A tyrosine on a helical face of eukaryotic translation initiation factor 3 subunit K marks this site, with an isoleucine, a phenylalanine and several charged side chains around it. The binder is an 87-residue helical minibinder. All structures and effects on binding here are computed, and none has been checked by experiment.

Target sequence: MRANVGKLLKGIDRYNPENLTTLEHYVEIQAKENAYDLEANLAVLKLYQFNPACFQTTVTAQILLKALTNLPHTDFTLCKCMIDQARQEEEPICQILYLGELLETCHFQAFWQALDKNMDLLDGITGFEDSVRKFICHVVGITYQHIDHWLLAKMMGDLSDNQLKTWMSKYGWTETEPGTIFICNQEESVKPKNIVEKIDFDSESLPAPAVFPDILLEYPV

Starting binder: GLSPAEQSRLTFRMAEGNLEKYEEQGLSDEEALAMAQEGLAEAQAEAAAGGETTMSIMIIRMYLIMIDYLQRNIAERRNADDDDDDN

Backbone model:
Amino acid sequence: MRANVGKLLKGIDRYNPENLTTLEHYVEIQAKENAYDLEANLAVLKLYQFNPACFQTTVTAQILLKALTNLPHTDFTLCKCMIDQARQEEEPICQILYLGELLETCHFQAFWQALDKNMDLLDGITGFEDSVRKFICHVVGITYQHIDHWLLAKMMGDLSDNQLKTWMSKYGWTETEPGTIFICNQEESVKPKNIVEKIDFDSESLPAPAVFPDILLEYPV
Amino acid sequence: GLSPAEQSRLTFRMAEGNLEKYEEQGLSDEEALAMAQEGLAEAQAEAAAGGETTMSIMIIRMYLIMIDYLQRNIAERRNADDDDDDN
């Protein structure tokens, strides 16, 4: 499926509305198999822009939710900007945009509360919650030197102590005193905002945030 | 008249045909883009002056498709390291 879609997207055929059914099916496959192909998903949204009568609310919701699994990259904002404003007010799209706003503004406790009231949105979306937890860990890693154990558990969606320890071990976070988790020493970071230097996390699942201070792999743009 | 699905298919075929004509004339992607942008501006001005019709909407969409395609091609070429033609 990915290889066939990749060939389709290389030419004028990405604009052919007759291919829309194939591309929409590929969106559904991505959601169920916890895969992600932004180029294909943007092609669907572009086709809806040029062919408004073909618009499918369900497919658009899947595209938006998958874009949220790739935070902190700006994929969600890109997808949102391609959706007609009147359509953004329709359910379930408006609910998903609200969830995205909460994540992008780091209102994580409010995000989990809102998600809990709308769990049906995740039907057919595999691995969404853990993808969000990866983003939360990224934010915590660049924001805190120390964090309260209880606060981190709440930010992560009310994790049990065992679940939280599993996540902490992935990032090398340790509990130095009961109830306090050491993240990193922010005072040893002497990288002023105007210095461009790579921050090297050895994982593609931890993309750099677009909404945070410059964390540079190569260049700031 | 044409159904929305027929309009969509025809609009795409119009864009495809015009891009083929530009290629037959030997236009570069940059030259074709400039022509499509001028065409869009004229189509938009006509629609604003005379009101939107089914045909005027389809022509505007045709140009938008052509422009997006050409801009994508140009961006992909500029990102390639091996663009060393005499520019």

That tyrosine is target Y15. At the start, binder F12 on helix 1 and binder I65, D68 and Y69 on helix 3 surround it. Each round applies several edits to the template, the best design so far, and is compared with it. Edits always refer to binder residues.

Round 1 is L19V+L64Q+D68S, and predicted binding falls far below the template's. The variant has no reliable placement, so its contacts are unknown. In the template, the two leucines rest on target I12 and F50, while binder D68 hydrogen-bonds to target Y15 and forms a salt bridge with target K46. Serine cannot supply that charge, and glutamine is a more polar partner for a phenyl ring, so either may contribute.

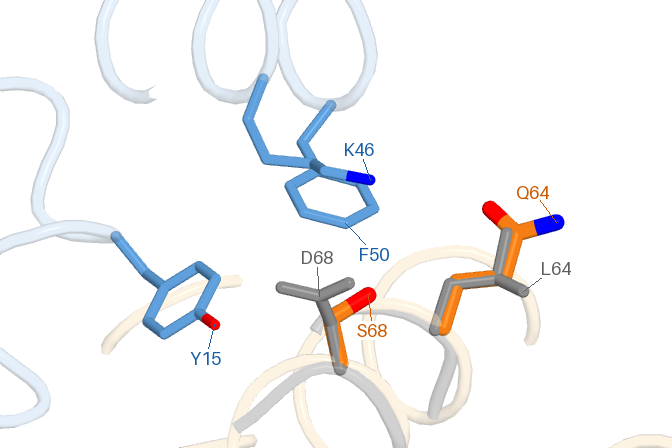
D68S and L64Q overlaid on the earlier pose near target Y15, K46 and F50, with old side chains gray, new ones orange and target residues blue. Here and below, any dashes link polar atoms that lie close in one sampled model; the description keeps to bonds found in a majority of the models.

When it comes to S8N+R9K+Y69L in round 2, modelled binding gets much worse. Binder N8 still touches target P17 and N51 but lacks the serine's hydrogen bond to N51. Binder K9 gains a salt bridge with target E18, and binder L69 keeps the tyrosine's neighbors, target G11, I12 and Y15. The missing hydrogen bond and the missing ring are both plausible costs.

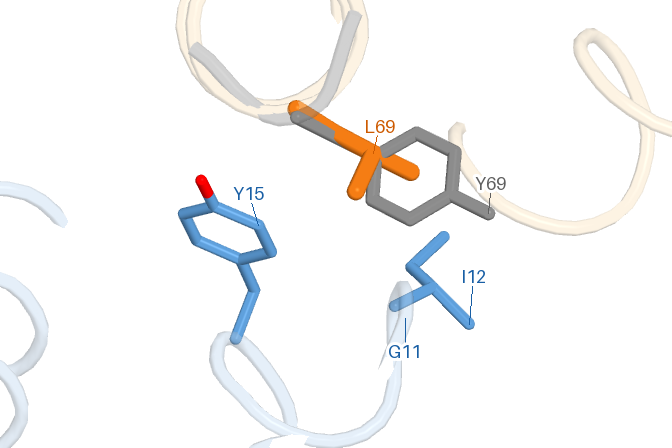
Y69L beside target G11, I12 and Y15.

Following E16L+I65Y+Y69M in round 3, the complex shows severely impaired predicted binding and no dependable pose. Binder E16 only grazes target I12 in the template, but binder I65 sits against target Y15 and F50, where a tyrosine may be too bulky. Methionine also replaces the flat ring at binder position 69 with a flexible chain.

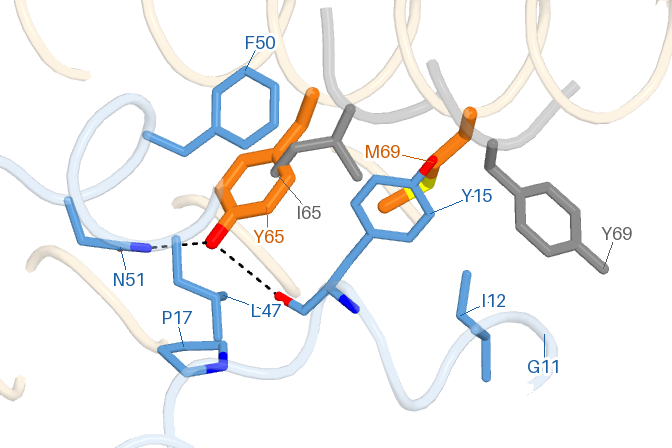
I65Y and Y69M among target G11, I12, Y15 and F50.

Introduced in round 4, E31Q+M35R+Y69F improves the predicted affinity, and the variant becomes the template. Binder positions 31 and 35, on helix 2, have no lasting contact with the target before or after. Binder F69 keeps the tyrosine's contacts with target G11, I12 and Y15, including a backbone hydrogen bond to Y15. A ring without a hydroxyl may suit this largely nonpolar patch, though the contacts are unchanged and the helix 2 edits could act indirectly.

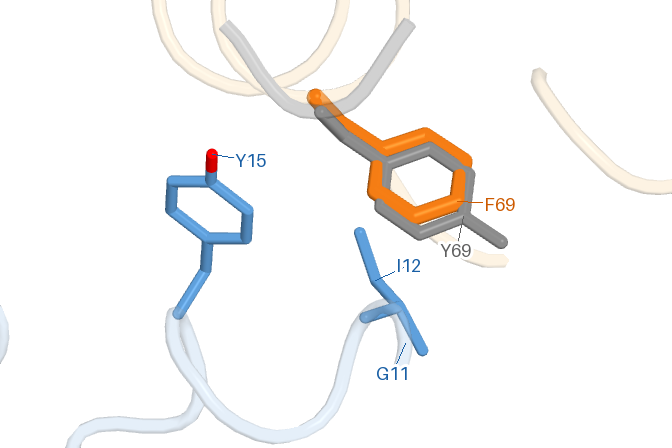
Y69F against target G11, I12 and Y15.

For the round 5 variant, R35M+F69Y+R72F, the interface is predicted to bind worse. Two of these edits undo round 4 changes without altering their contacts. Binder R72 lies along target R14, a like charge, and forms a salt bridge with target E39. Phenylalanine keeps the R14 contact and removes the repulsion but leaves E39 unpaired, a cost that cannot be separated from the reversions.

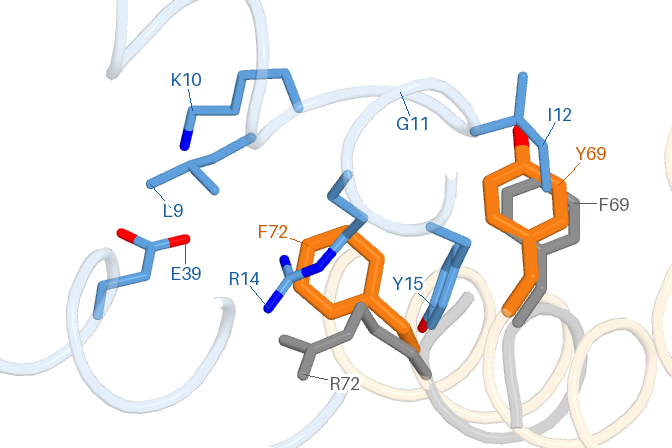
F69Y and R72F near target I12, R14, Y15 and E39.

Round 6 brings S8R+L19Q+R72F, and computed binding is sharply reduced, with no trustworthy pose. Arginine may not fit where the small binder S8 meets target P17 and N51. Glutamine makes binder position 19, now only lightly touching target I12, more polar, and phenylalanine again cannot pair with target E39.

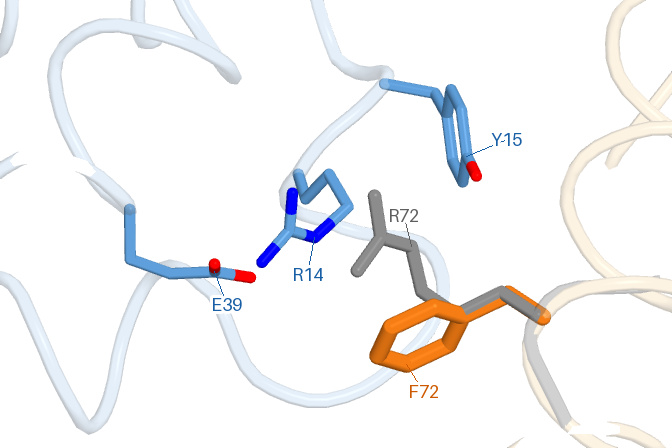
R72F overlaid on the earlier pose beside target R14, Y15 and E39.

With R61L+I65Y+D68V in round 7, predicted binding gets far worse and the binder finds no settled position. In the template, binder R61 leans on target P52, while binder I65 and D68 both touch target Y15 and F50. Tyrosine may crowd those rings, and valine can neither hydrogen-bond to target Y15 nor balance the charge of target K46.

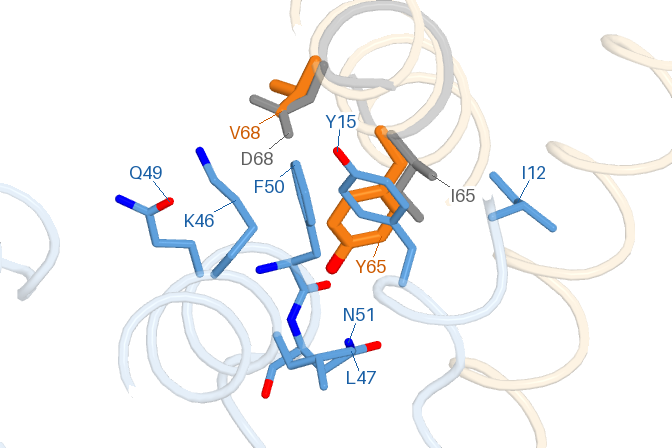
D68V and I65Y overlaid on the earlier pose near target Y15, K46 and F50.

After R9F+F69M+R72W in round 8, the modelled complex shows greatly impaired binding. The neighbors stay much the same: binder F9 touches target E18, binder M69 covers target G11, I12 and Y15, and binder W72 lies on target R14. The salt bridge to target E39 disappears, however. Acidic target E18 also faces a nonpolar ring in place of a positive charge, which is probably a poorer match.

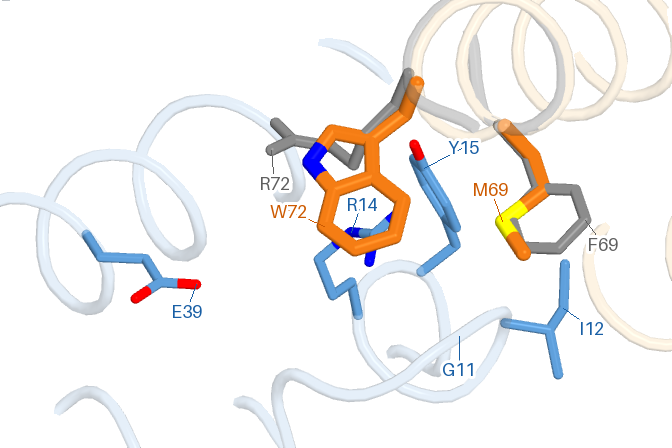
F69M and R72W near target G11, I12, R14, Y15 and E39.

In round 9, F12Y+E42R+F69Y leaves the expected affinity badly compromised. Binder Y12 touches target I12, Y15, N16 and P17 just as the phenylalanine does, binder Y69 keeps its contacts, and binder position 42 stays clear of the target. The contacts do not explain the drop. One possibility is that the added hydroxyls lose water on binding without gaining a partner.

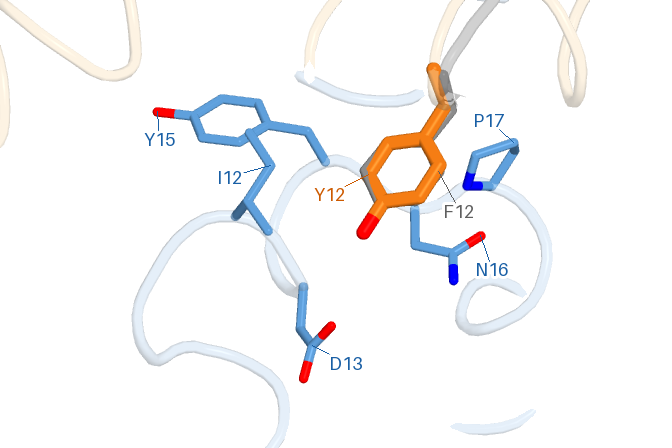
F12Y beside target I12, Y15, N16 and P17.

The round 10 variant, F12L+R61G+R72L, is predicted to bind far worse. Binder L12 reaches only target N16, giving up I12, Y15 and P17, and binder G61 no longer touches target P52. Binder L72 stays on target R14 but loses the bridge to target E39. Elsewhere, binder R9 trades its packing against target E18 for a salt bridge, and binder E16 settles against target I12. These gains apparently cannot offset so much lost surface.

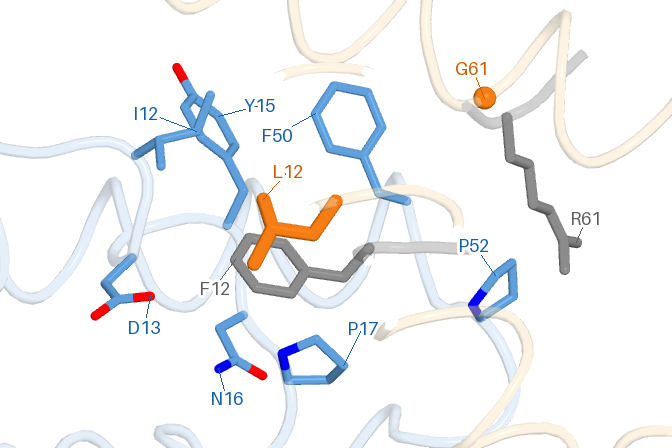
F12L and R61G near target I12, Y15, N16, P17 and P52.

Round 11 makes S8V+L19A+L64I, and modelled binding is much reduced, with no credible placement. Valine lacks the hydroxyl that binder S8 offers target N51, and alanine shortens the reach toward target I12. Isoleucine is as nonpolar as binder L64, but it branches closer to the backbone and may meet target F50 differently.

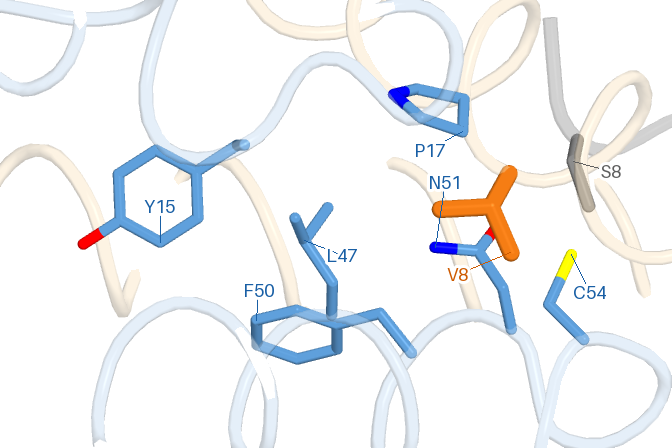
S8V overlaid on the earlier pose near target P17, F50 and N51.

As for R9E+F12Q+D68N in round 12, predicted binding gets much worse and the pose is unresolved. Glutamate would put a negative charge next to target E18, and glutamine removes the ring that spans target I12 to P17. Asparagine resembles binder D68 in shape but cannot form its salt bridge with target K46.

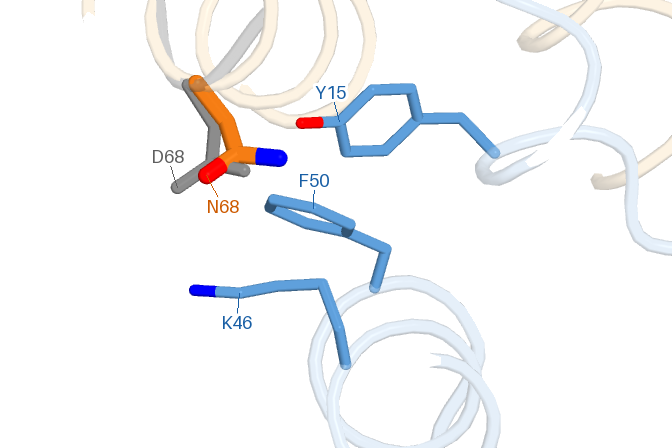
D68N overlaid on the earlier pose beside target Y15, K46 and F50.

Following F12L+R61K+D68H in round 13, computed binding is heavily impaired, and no pose can be relied on. Leucine at binder position 12 covers less of the target in round 10 and may do so again. Lysine keeps the charge near target P52, while the bulkier, mostly neutral histidine is an unlikely substitute for aspartate beside target K46.

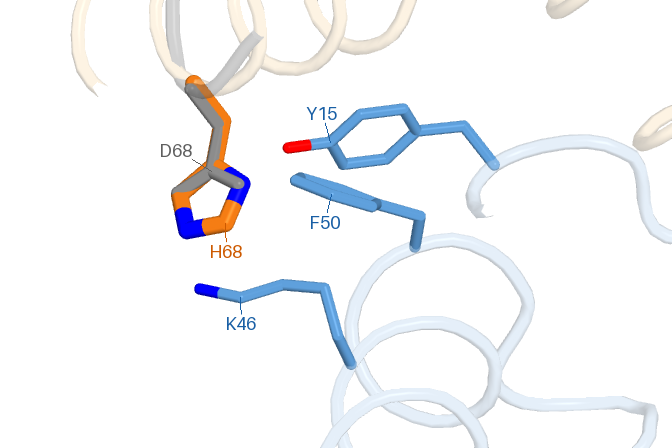
D68H overlaid on the earlier pose beside target Y15, K46 and F50.

Introduced in round 14, F12K+D68S+F69V cuts the predicted affinity steeply and leaves the binder's position uncertain. All three original side chains touch target Y15. The edits remove both rings and the charged partner of target K46, and they put a lysine in a mostly nonpolar spot, so no single cause stands out.

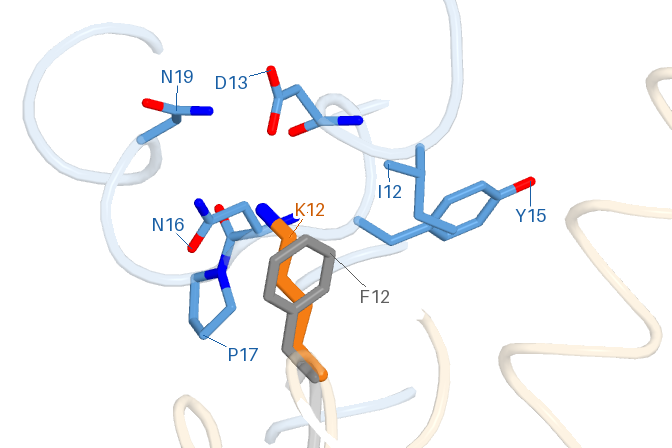
F12K overlaid on the earlier pose near target I12, Y15, N16 and P17.

For E16K+R72L+E76R in round 15, the interface is predicted to bind better, and the variant becomes the template. The pose shifts, with binder K16 and L19 now resting on target I12, which binder positions 16 and 19 previously just brushed. Binder L72 keeps the contact with target R14 and gives up the bridge to target E39.

Binder R76, one helical turn along, takes over that bridge from a position that had no stable contact. It also lies against target K10 and hydrogen-bonds to the backbone of target L9 and K10, although it sits near the like charge of R14. This handover may explain why leucine at 72 is accommodated here, whereas rounds 5, 8 and 10 leave E39 without that partner. None of the edits is tested alone.

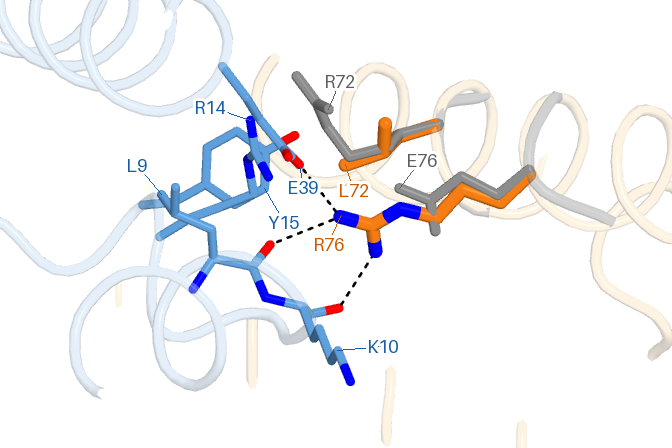
E76R and R72L near target L9, K10, R14 and E39, with the old binder overlaid on the new pose.

In round 16, K21R+E42R+Q44R gives predicted binding comparable to the template's, and the template is kept. None of these positions has a steady target contact beforehand. The variant adopts a different pose, in which binder R42 and R44 on helix 2 graze target E218 and P213, while binder R21 stays clear. Such light contacts seem to add little.

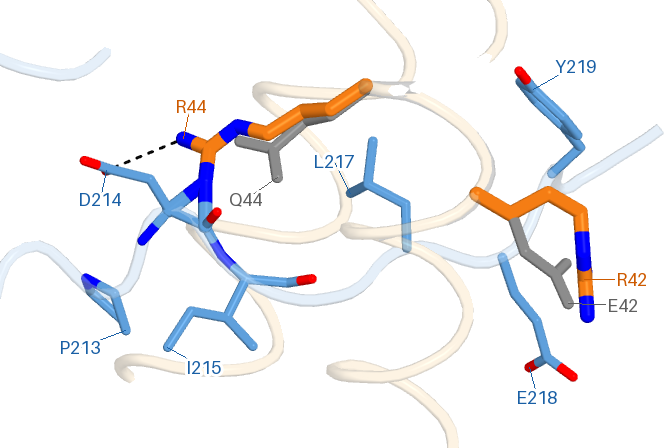
Q44R and E42R near target P213 and E218, with the old binder overlaid on the new pose.

With K16F+K21L+L40I in round 17, modelled binding gets far worse and no convincing pose emerges. Binder K16 lies against target I12 in the template, and a rigid ring may fit there less well than a flexible chain. Binder positions 21 and 40 have no persistent target contact, so any effect from them may come through the binder's fold or surface.

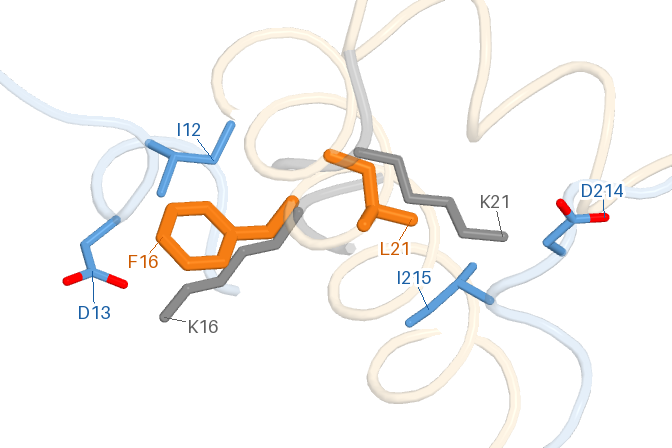
K16F and K21L overlaid on the earlier pose near target I12, D13, D214 and I215.

The best design overall is the round 15 variant, which carries E16K+E31Q+M35R+Y69F+R72L+E76R. It is predicted to bind far better than the starting binder, and its interface is modelled with confidence.

Final binder: GLSPAEQSRLTFRMAKGNLEKYEEQGLSDEQALARAQEGLAEAQAEAAAGGETTMSIMIIRMYLIMIDFLQLNIARRRNADDDDDDN

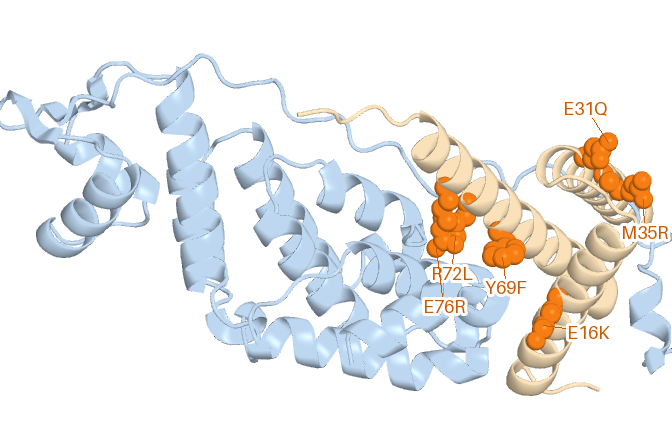
The whole final complex, with the target pale blue, the binder pale orange and side chains that differ from the start as orange spheres.

Because edits always come in groups, the preferences at single positions are inferences. The predictions favor a nonpolar enclosure for target I12, Y15 and F50, built from phenylalanines at binder positions 12 and 69, leucines at 19 and 64, and isoleucine at 65. Around it, they favor a small hydrogen-bonding serine at 8 for target N51 and an aspartate at 68 for target Y15 and K46. Long basic side chains at binder positions 9, 16 and 61 meet target E18, I12 and P52. Leucine at 72 against target R14 is favored together with arginine at 76, which reaches target E39 and the nearby backbone.

The predictions argue against shrinking either phenylalanine or making it polar, putting a bulky ring at binder position 65, replacing binder S8 or D68, and leaving target E39 without a positive partner.